The chemical problem at this site on an ASCH domain-containing protein from Microbacterium is its mixed character. Prolines and valines lie among arginines and glutamates, on a surface built from loops, strands and helices. A binder has to cover nonpolar patches without stranding the neighboring charges or backbone groups away from water.

Target sequence: MTRALFISIKPRYARAILEGRKTVEVRRRFPTVPPGTTVVLYSSSPERAIVGTVRLKHTSRMAPDRVWALHSEAIDIAEEALGQYLEGADASTLLEVEDPRPWVRPVPLEVLRALLGVEPPQSFRYLNPEQVDVITRSGADET

Starting nanobody (VHH) sequence: QVQLQESGGGLVQAGGSLRLSCAASGNTEGLNLLGWYRQAPGKEREFVAAIYRDGIAYYADSVKGRFTISRDNAKNTVYLQMNSLKPEDTAVYYCASLLEGYWGQGTQVTVSS

In silico complex, binder last:
């Protein structure tokens, strides 16, 4: 309700999420995060920008070898690529997301640094409500 | 397939002004965020200012109040008005499309004391 989850994700997966094709994001190790949390999407190189937000619907954990069978349509990733990503992992965390909001003004790395003085996460980090408010006003969707 | 061409650099006395221009050509319809970086000798390239197609602009703290970025979408051109110039503003100024990673070749600005 208060802080947001700020994650780095490859451009093609960020696009898939924001266009609604990908509703589950798979991570190897990841904390449990409350449902309703805003997820701020940082699209990694070459875009290097915040491109929009989603809302976290549900966080679940499961054995890596069950992810494809249960979520293959929602993850929008090739079976082989998923297998390689999870190889050697002892657990996986699934972030089910909803309400994609692509931003009219993506916030590039240079503007993010100027506004907040922070670096994008390597995997994830949290933003406090004031930080979210600042970047949302900068990159807001059509609201 | 975008080319960015800077112009307007030169030598100016401290306290003076210069106006830089950057004309974008090629497939420009997708360019939402254009801006300026600068690089002084022996320093890393640093952000100066950027402007969205809708006119919202951002500035580095070091240039706020002295520099103004603007754009003419019909001409695919972005401008940097630099006032109250200081010797520390001396640098090569680069135009960039920030989200796509296109860069101009740079224009020299030299501010003498």
């Amino acid at each position: 309700m208060t802080r947001a989850l700020f994650i780095s994700i490859k451009p093609r997966y960020a696009r898939a999420i924001l266009e609604g094709r990908k509703t589950v994001e798979v991570r190897r190790r990841f904390p449990t995060v409350p449902p309703g949390t805003t997820v701020v999407l940082y699209s990694s190189s070459p875009e290097r920008a915040i491109v929009g937000t989603v809302r976290l619907k549900h966080t679940s954990r499961m054995a890596p070898d069950r992810v494809w069978a249960l979520h293959s349509e929602a993850i929008d990733i090739a079976e082989e690529a998923l297998g390689q990503y999870l190889e050697g992992a002892d657990a996986s965390t699934l972030l089910e997301v909803e309400d994609p909001r692509p931003w009219v003004r993506p916030v590039p790395l240079e503007v993010l640094r100027a506004l907040l003085g922070v670096e994008p996460p390597q995997s994830f980090r949290y933003l406090n409500p004031e930080q979210v408010d600042v970047i949302t006003r900068s990159g807001a969707d059509e609201t | 397939q975008v080319q960015l061409q800077e112009s307007g650099g030169g030598l100016v006395q401290a306290g003076g002004s210069l106006r830089l221009s950057c004309a974008a050509s090629g497939n420009t319809e997708g360019l939402n965020l254009l801006g300026w970086y600068r690089q002084a000798p022996g320093k890393e390239r640093e952000f100066v200012a950027a402007i969205y197609r809708d006119g919202i602009a951002y500035y580095a703290d070091s240039v706020k109040g002295r520099f103004t970025i603007s754009r003419d979408n019909a001409k695919n051109t972005v401008y940097l008005q630099m006032n109250s110039l200081k010797p520390e503003d001396t640098a090569v100024y680069y135009c960039a499309s920030l989200l796509e990673g296109y860069w101009g070749q740079g224009t020299q600005v030299t501010v003498s004391s």

Residues are numbered sequentially along each chain, not by an antibody scheme. All structures and binding effects here are calculated, and only experiments could confirm them. Each mutant is made from the baseline, the best design so far, and compared with it. The first baseline is the starting nanobody, which the calculation cannot place reliably on the target.

What happens when Y52W+Y58S in CDR2 are combined with L98R in CDR3?

Prediction: The mutant ranks far better and becomes the baseline. The binder now has a defined position. Its Trp52 lies against target Arg105 and hydrogen-bonds to the backbone of Pro106, while its Ser58 grazes target Val111 and Leu115. Binder Arg98 forms a salt bridge with target Glu110 and hydrogen-bonds to the backbone of Glu47 and Arg48, which leucine's side chain cannot do. The substitutions arrive together, so this comparison cannot divide the credit.

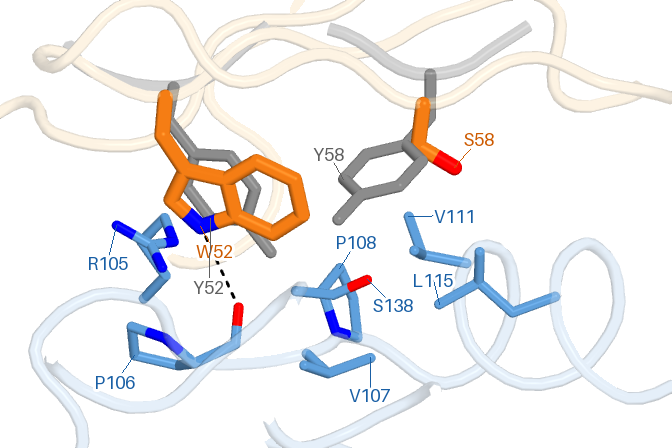
Y52W and Y58S are shown near target Arg105, Pro106, Val111 and Leu115, with old side chains gray, new ones orange and target residues blue. Throughout, dashed lines are the polar contacts of just the one model drawn; the text follows the consensus of the predictions, so the two can differ.

How does N32L, in CDR1, fare?

Prediction: It is strongly disfavored by the calculation. Binder Asn32 hydrogen-bonds to the backbone of target Val104, and with leucine there the complex has no dependable arrangement. Leucine is similar in size but lacks the amide, suggesting that polar bonding matters more here than filling space.

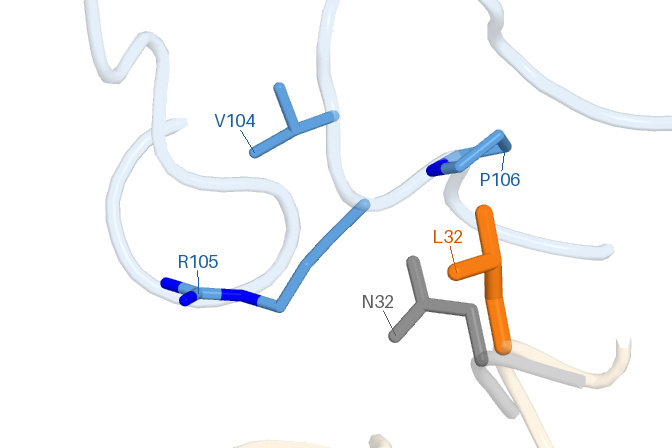
N32L is shown with target Val104, Arg105 and Pro106.

What about L33D, at the next CDR1 position?

Prediction: This substitution is predicted to be very damaging. Binder Leu33 rests on the ring of target Pro108, whereas the aspartate mutant cannot be placed with confidence. A carboxylate is costly to strip of water, and a nonpolar ring probably offers it little in return.

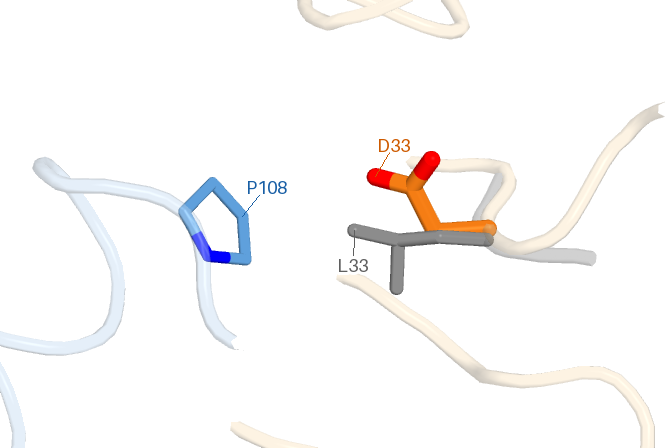
L33D is overlaid on the baseline's pose beside target Pro108.

What does D54Q do in CDR2?

Prediction: It ranks much worse. Binder Asp54 sits against target Arg105 and forms a salt bridge with it, but glutamine leaves the binding geometry uncertain. Glutamine can still hydrogen-bond, so the missing negative charge is the likely cause, although its extra length may contribute.

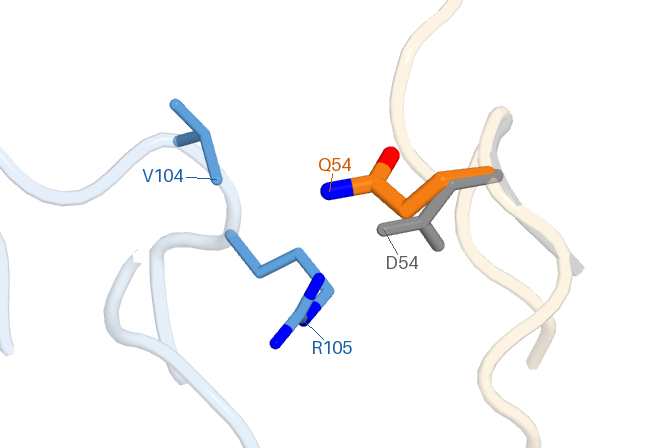
D54Q is overlaid on the baseline's pose near target Val104 and Arg105.

How does the calculation treat S58L in CDR2?

Prediction: It disfavors the mutant heavily. Binder Ser58 only brushes target Val111 and Leu115. Leucine might seem a natural partner for these nonpolar residues, yet no reliable complex emerges. The space may suit only a small side chain, though such light contacts do not settle the reason.

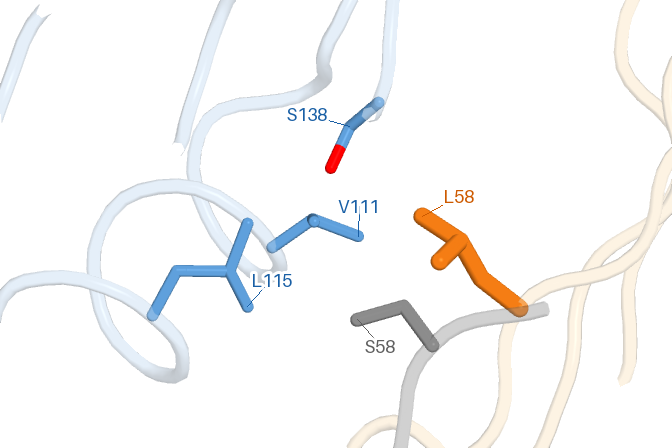
S58L is shown with target Val111, Leu115 and Ser138.

What is the effect of R98M in CDR3?

Prediction: The effect is predicted to be severely damaging. Binder Arg98 links target Glu110 to the backbone of Glu47 and Arg48, and without it the nanobody's placement is unresolved. Methionine is long and flexible but has neither a charge nor a hydrogen-bond donor, so reach alone appears insufficient.

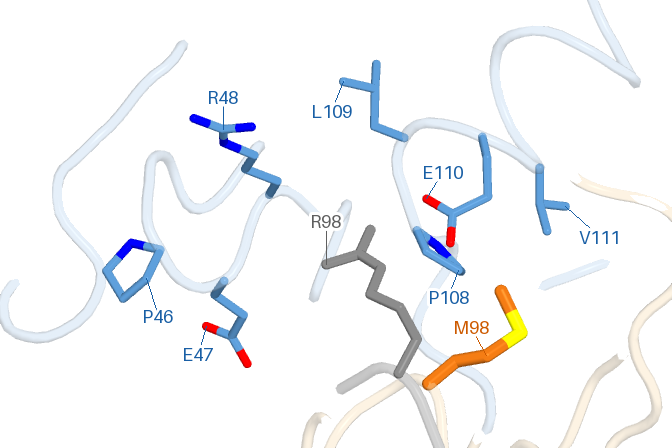
R98M is overlaid on the baseline's pose near target Glu47, Arg48 and Glu110.

And R98G, at the same position?

Prediction: This mutant also ranks far below the baseline. Glycine removes the side chain that makes the salt bridge and backbone bonds, and no trustworthy pose remains. It may also loosen CDR3. Since it adds no bulk, crowding by a replacement is unlikely to be the whole problem here.

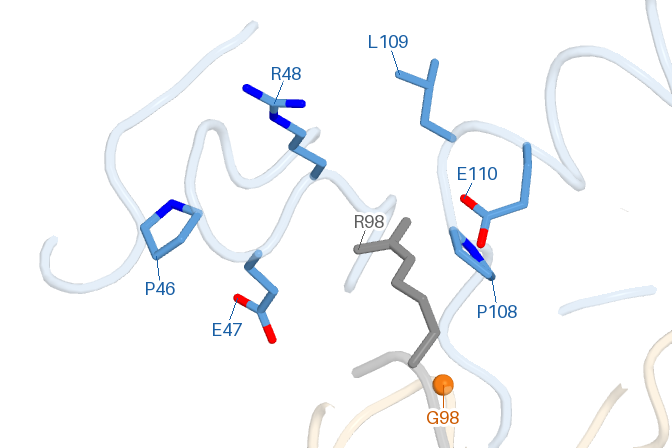
R98G is overlaid on the baseline's pose by target Glu47, Arg48 and Glu110.

What follows from R98K?

Prediction: Lysine, too, is strongly disfavored by the calculation. It keeps the positive charge and could in principle pair with target Glu110, yet the binder finds no clear position. Arginine's flat guanidinium group spreads hydrogen-bond donors over several nitrogens, which probably lets it engage the glutamate and the backbone at once. Lysine's single amino group is less suited to that.

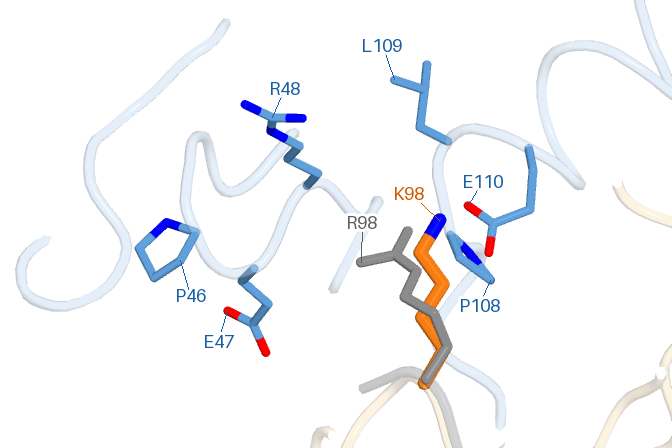
R98K is overlaid on the baseline's pose alongside target Glu47, Arg48 and Glu110.

How does L99K, also in CDR3, compare?

Prediction: It ranks much worse. Binder Leu99 covers target Pro106, while the lysine mutant yields no convincing complex. As at position 33, a charged side chain seems a poor substitute for a nonpolar one against proline.

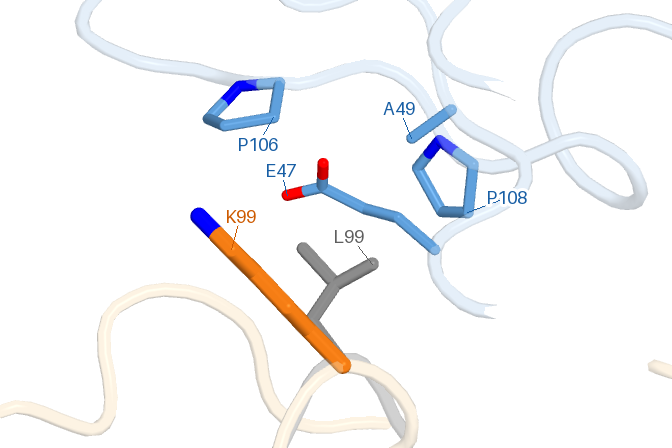
L99K is overlaid on the baseline's pose near target Glu47, Ala49, Pro106 and Pro108.

What does L34M do in CDR1?

Prediction: It is favored by the calculation and becomes the new baseline. Neither leucine nor methionine at binder position 34 touches the target consistently. Elsewhere, binder Arg98 gains packing against target Pro108 and Glu110. Methionine may adjust the nanobody's interior and thereby the seating of CDR3, but no direct contact explains the gain.

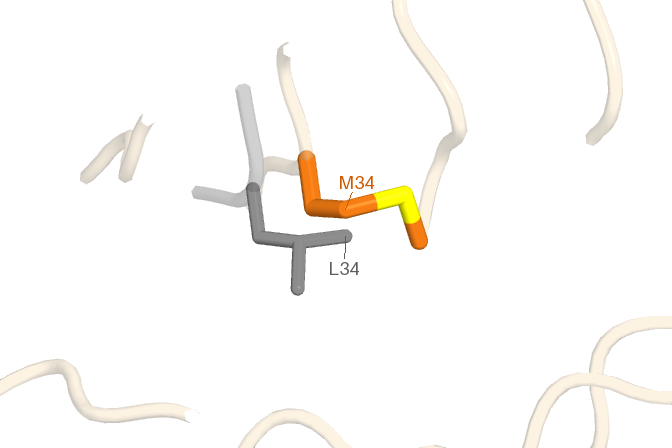
L34M is shown with no target residue close enough to be drawn.

What about I56F in CDR2?

Prediction: This substitution is predicted to be advantageous, and it is carried forward with Met34. Binder Ile56 contacts target Arg105, and phenylalanine keeps that contact while also reaching Ser138 on a target helix. The larger ring plausibly covers more surface, and aromatic faces generally pair well with arginine.

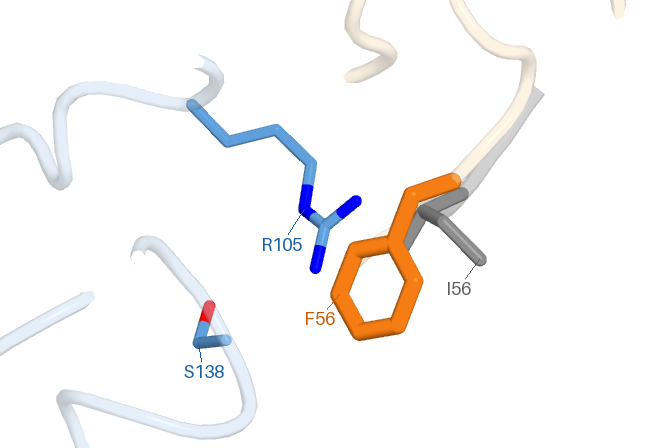
I56F is shown with target Arg105 and Ser138.

How does N32R+Y59R+L99V, spread over all three CDRs, fare?

Prediction: The combination ranks far worse. In the baseline, binder Asn32 bonds to the backbone of target Val104, Tyr59 skims Ala114, and Leu99 lies on Pro106. The mutant has no well-supported placement. Losing the asparagine's bond, shortening the leucine or adding positive charge could each contribute, and their effects cannot be separated.

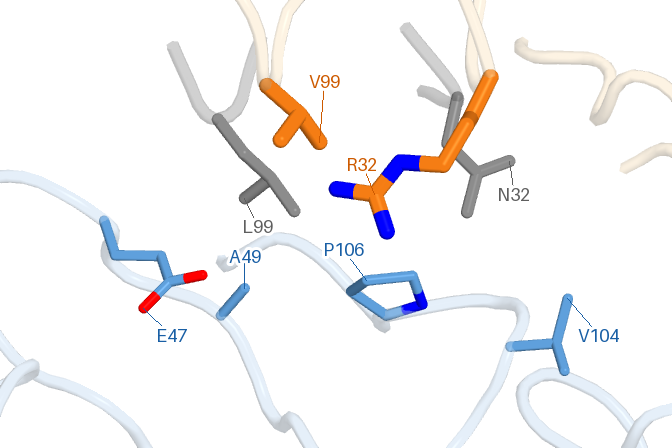
N32R and L99V are shown near target Glu47, Ala49, Val104 and Pro106.

What happens with A50H+F56T+R98K, in CDR2 and CDR3?

Prediction: The calculation disfavors it by a wide margin. Binder Ala50 lightly touches target Val111, Phe56 spans Arg105 and Ser138, and Arg98 holds its polar network around Glu110. After the substitutions, the docking is indeterminate. R98K is already very damaging alone in an earlier baseline, so this says little about histidine or threonine.

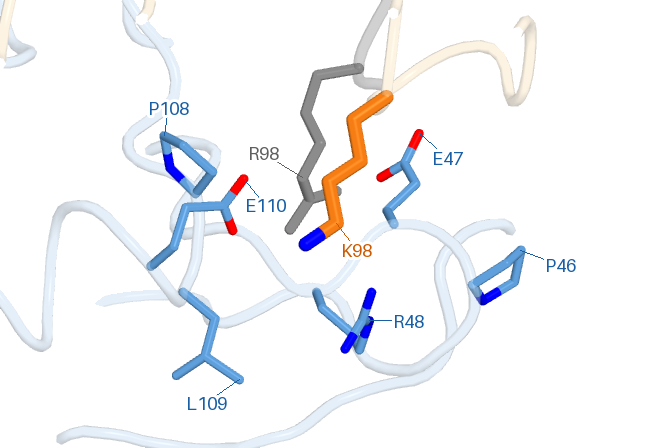
R98K is overlaid on the baseline's pose near target Glu47, Arg48, Pro108 and Glu110.

What is the result of W52Q+R98D+L99K, in the same two loops?

Prediction: This mutant is predicted to be highly damaging. Binder Trp52 covers target Arg105, Pro106 and Val111 and bonds to the Pro106 backbone, but no credible complex is found for the mutant. Glutamine gives up the broad ring, Asp98 would bring a negative charge toward target Glu110, and Lys99 repeats a costly substitution. Any of these might be enough.

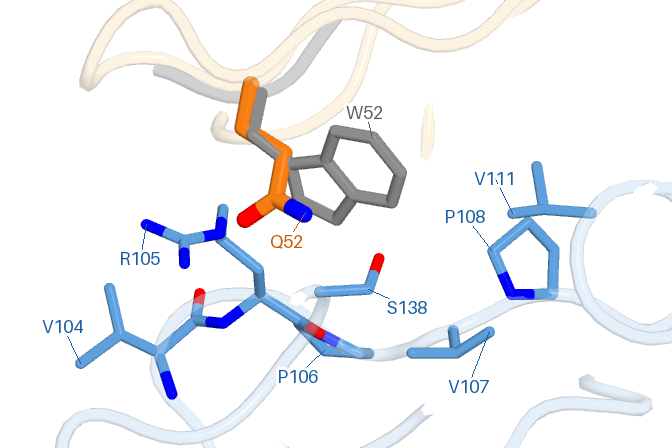
W52Q is overlaid on the baseline's pose by target Arg105, Pro106 and Val111.

How does N32L behave now that the baseline has Met34 and Phe56?

Prediction: It again ranks much worse. This time the complex can be modelled, with binder Leu32 leaning on target Pro106 in place of asparagine's bond to the Val104 backbone. Binder Trp52 meanwhile loses its packing on that same proline. The new nonpolar contact thus seems to come at the expense of existing ones.

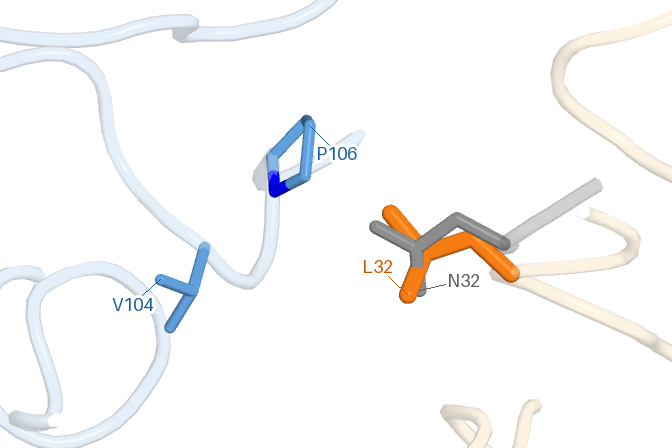
N32L is shown with target Val104 and Pro106.

What does N32R+R98M+L99F do across CDR1 and CDR3?

Prediction: It is heavily disfavored by the calculation. The nanobody adopts a different pose. Binder residue 32 trades its Val104 backbone bond for contact with target Arg105 and Asp141, placing one arginine close to another. Met98 just grazes target Val111 and Ala114, without the former salt bridge and backbone bonds. Binder residue 99 moves from target Pro106 to Arg105, Pro108 and Val111. The new packing apparently cannot repay the lost polar interactions, though no single substitution can be blamed.

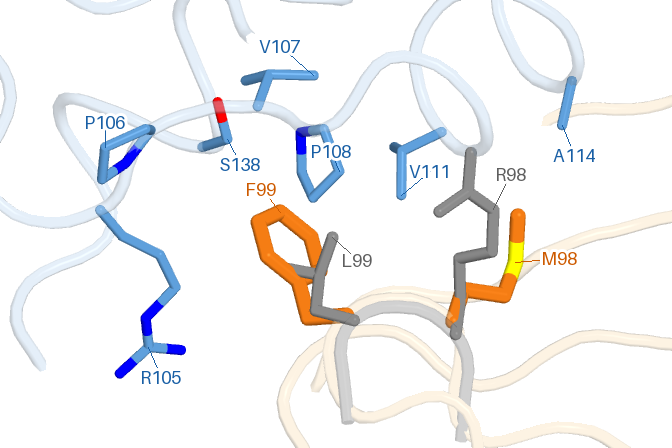
R98M and L99F are shown near target Arg105, Pro108, Val111 and Ala114, with the old binder laid onto the new pose.

How does D54Q fare in the present baseline?

Prediction: Once more it ranks far worse. The salt bridge from binder Asp54 to target Arg105 is no longer possible, and the pose becomes unreliable. Even with Phe56 against that arginine, a neutral amide does not appear to replace the charge.

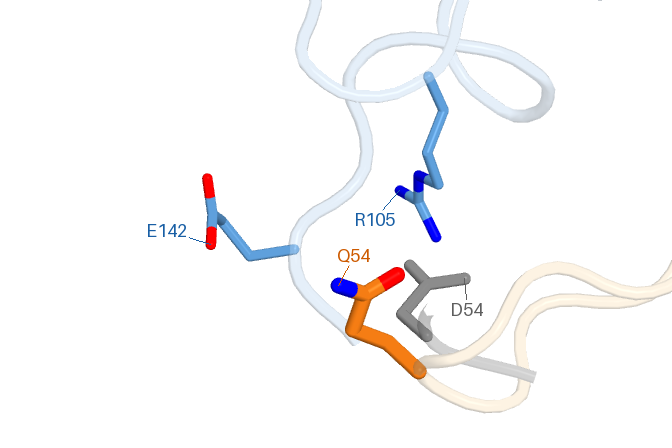
D54Q is shown with target Arg105 and Glu142.

What is the effect of R98F in CDR3?

Prediction: It is predicted to be severely damaging. Binder Arg98 packs against target Pro108 and Glu110 in addition to making its polar bonds, and phenylalanine leaves the complex poorly defined. A ring could supply packing but not the salt bridge or backbone hydrogen bonds. Those seem worth keeping, even though Arg98 sits near the like charge of target Arg48.

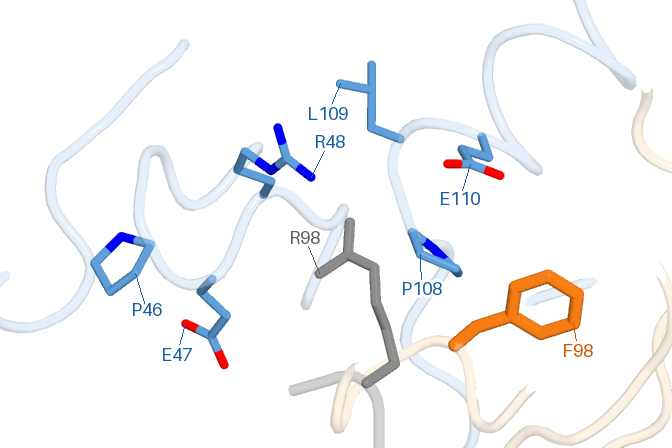
R98F is shown with target Glu47, Arg48, Pro108 and Glu110.

The best design overall carries L34M+Y52W+I56F+Y58S+L98R. It ranks far better than the starting nanobody, and its predicted interface is moderately confident.

Final sequence: QVQLQESGGGLVQAGGSLRLSCAASGNTEGLNLMGWYRQAPGKEREFVAAIWRDGFASYADSVKGRFTISRDNAKNTVYLQMNSLKPEDTAVYYCASRLEGYWGQGTQVTVSS

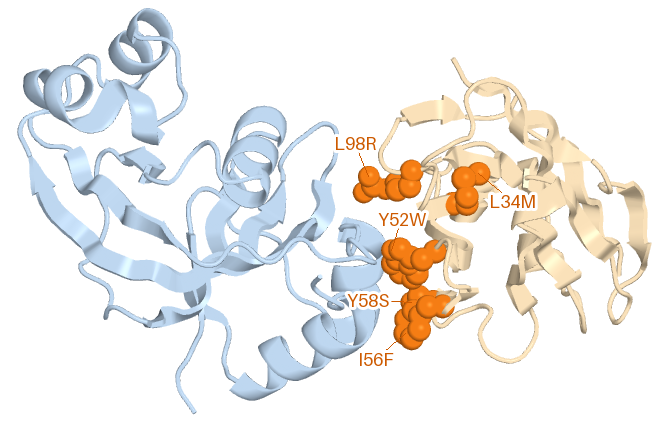
The whole final complex is shown with the target pale blue, the binder pale orange and the side chains that differ from the start as orange spheres.

What, then, does this target want from a binder?

The predictions favor nonpolar cover for the target loop from Val104 to Pro108, secured by specific polar bonds. Arginine at binder position 98 joins target Glu110 to the backbone of Glu47 and Arg48, and no replacement tried matches it, even lysine. Position 54 favors an aspartate for target Arg105, and position 32 an asparagine for the Val104 backbone.

Around these, binder Leu33 and Leu99 cover target Pro108 and Pro106, and Phe56 spans Arg105 and Ser138. Binder Trp52 lies over target Arg105, Pro106 and Val111, though its contribution is never tested alone. Position 58, against target Val111, favors small serine over leucine, while Met34 appears to help indirectly. Framework Tyr37 hydrogen-bonds to target Glu110 and Phe47 packs against Glu110 and Val111, but neither is varied.

The calculations argue against putting charges on the target's prolines, neutralizing either salt bridge, enlarging binder residue 58, or trading a backbone hydrogen bond for extra nonpolar contact.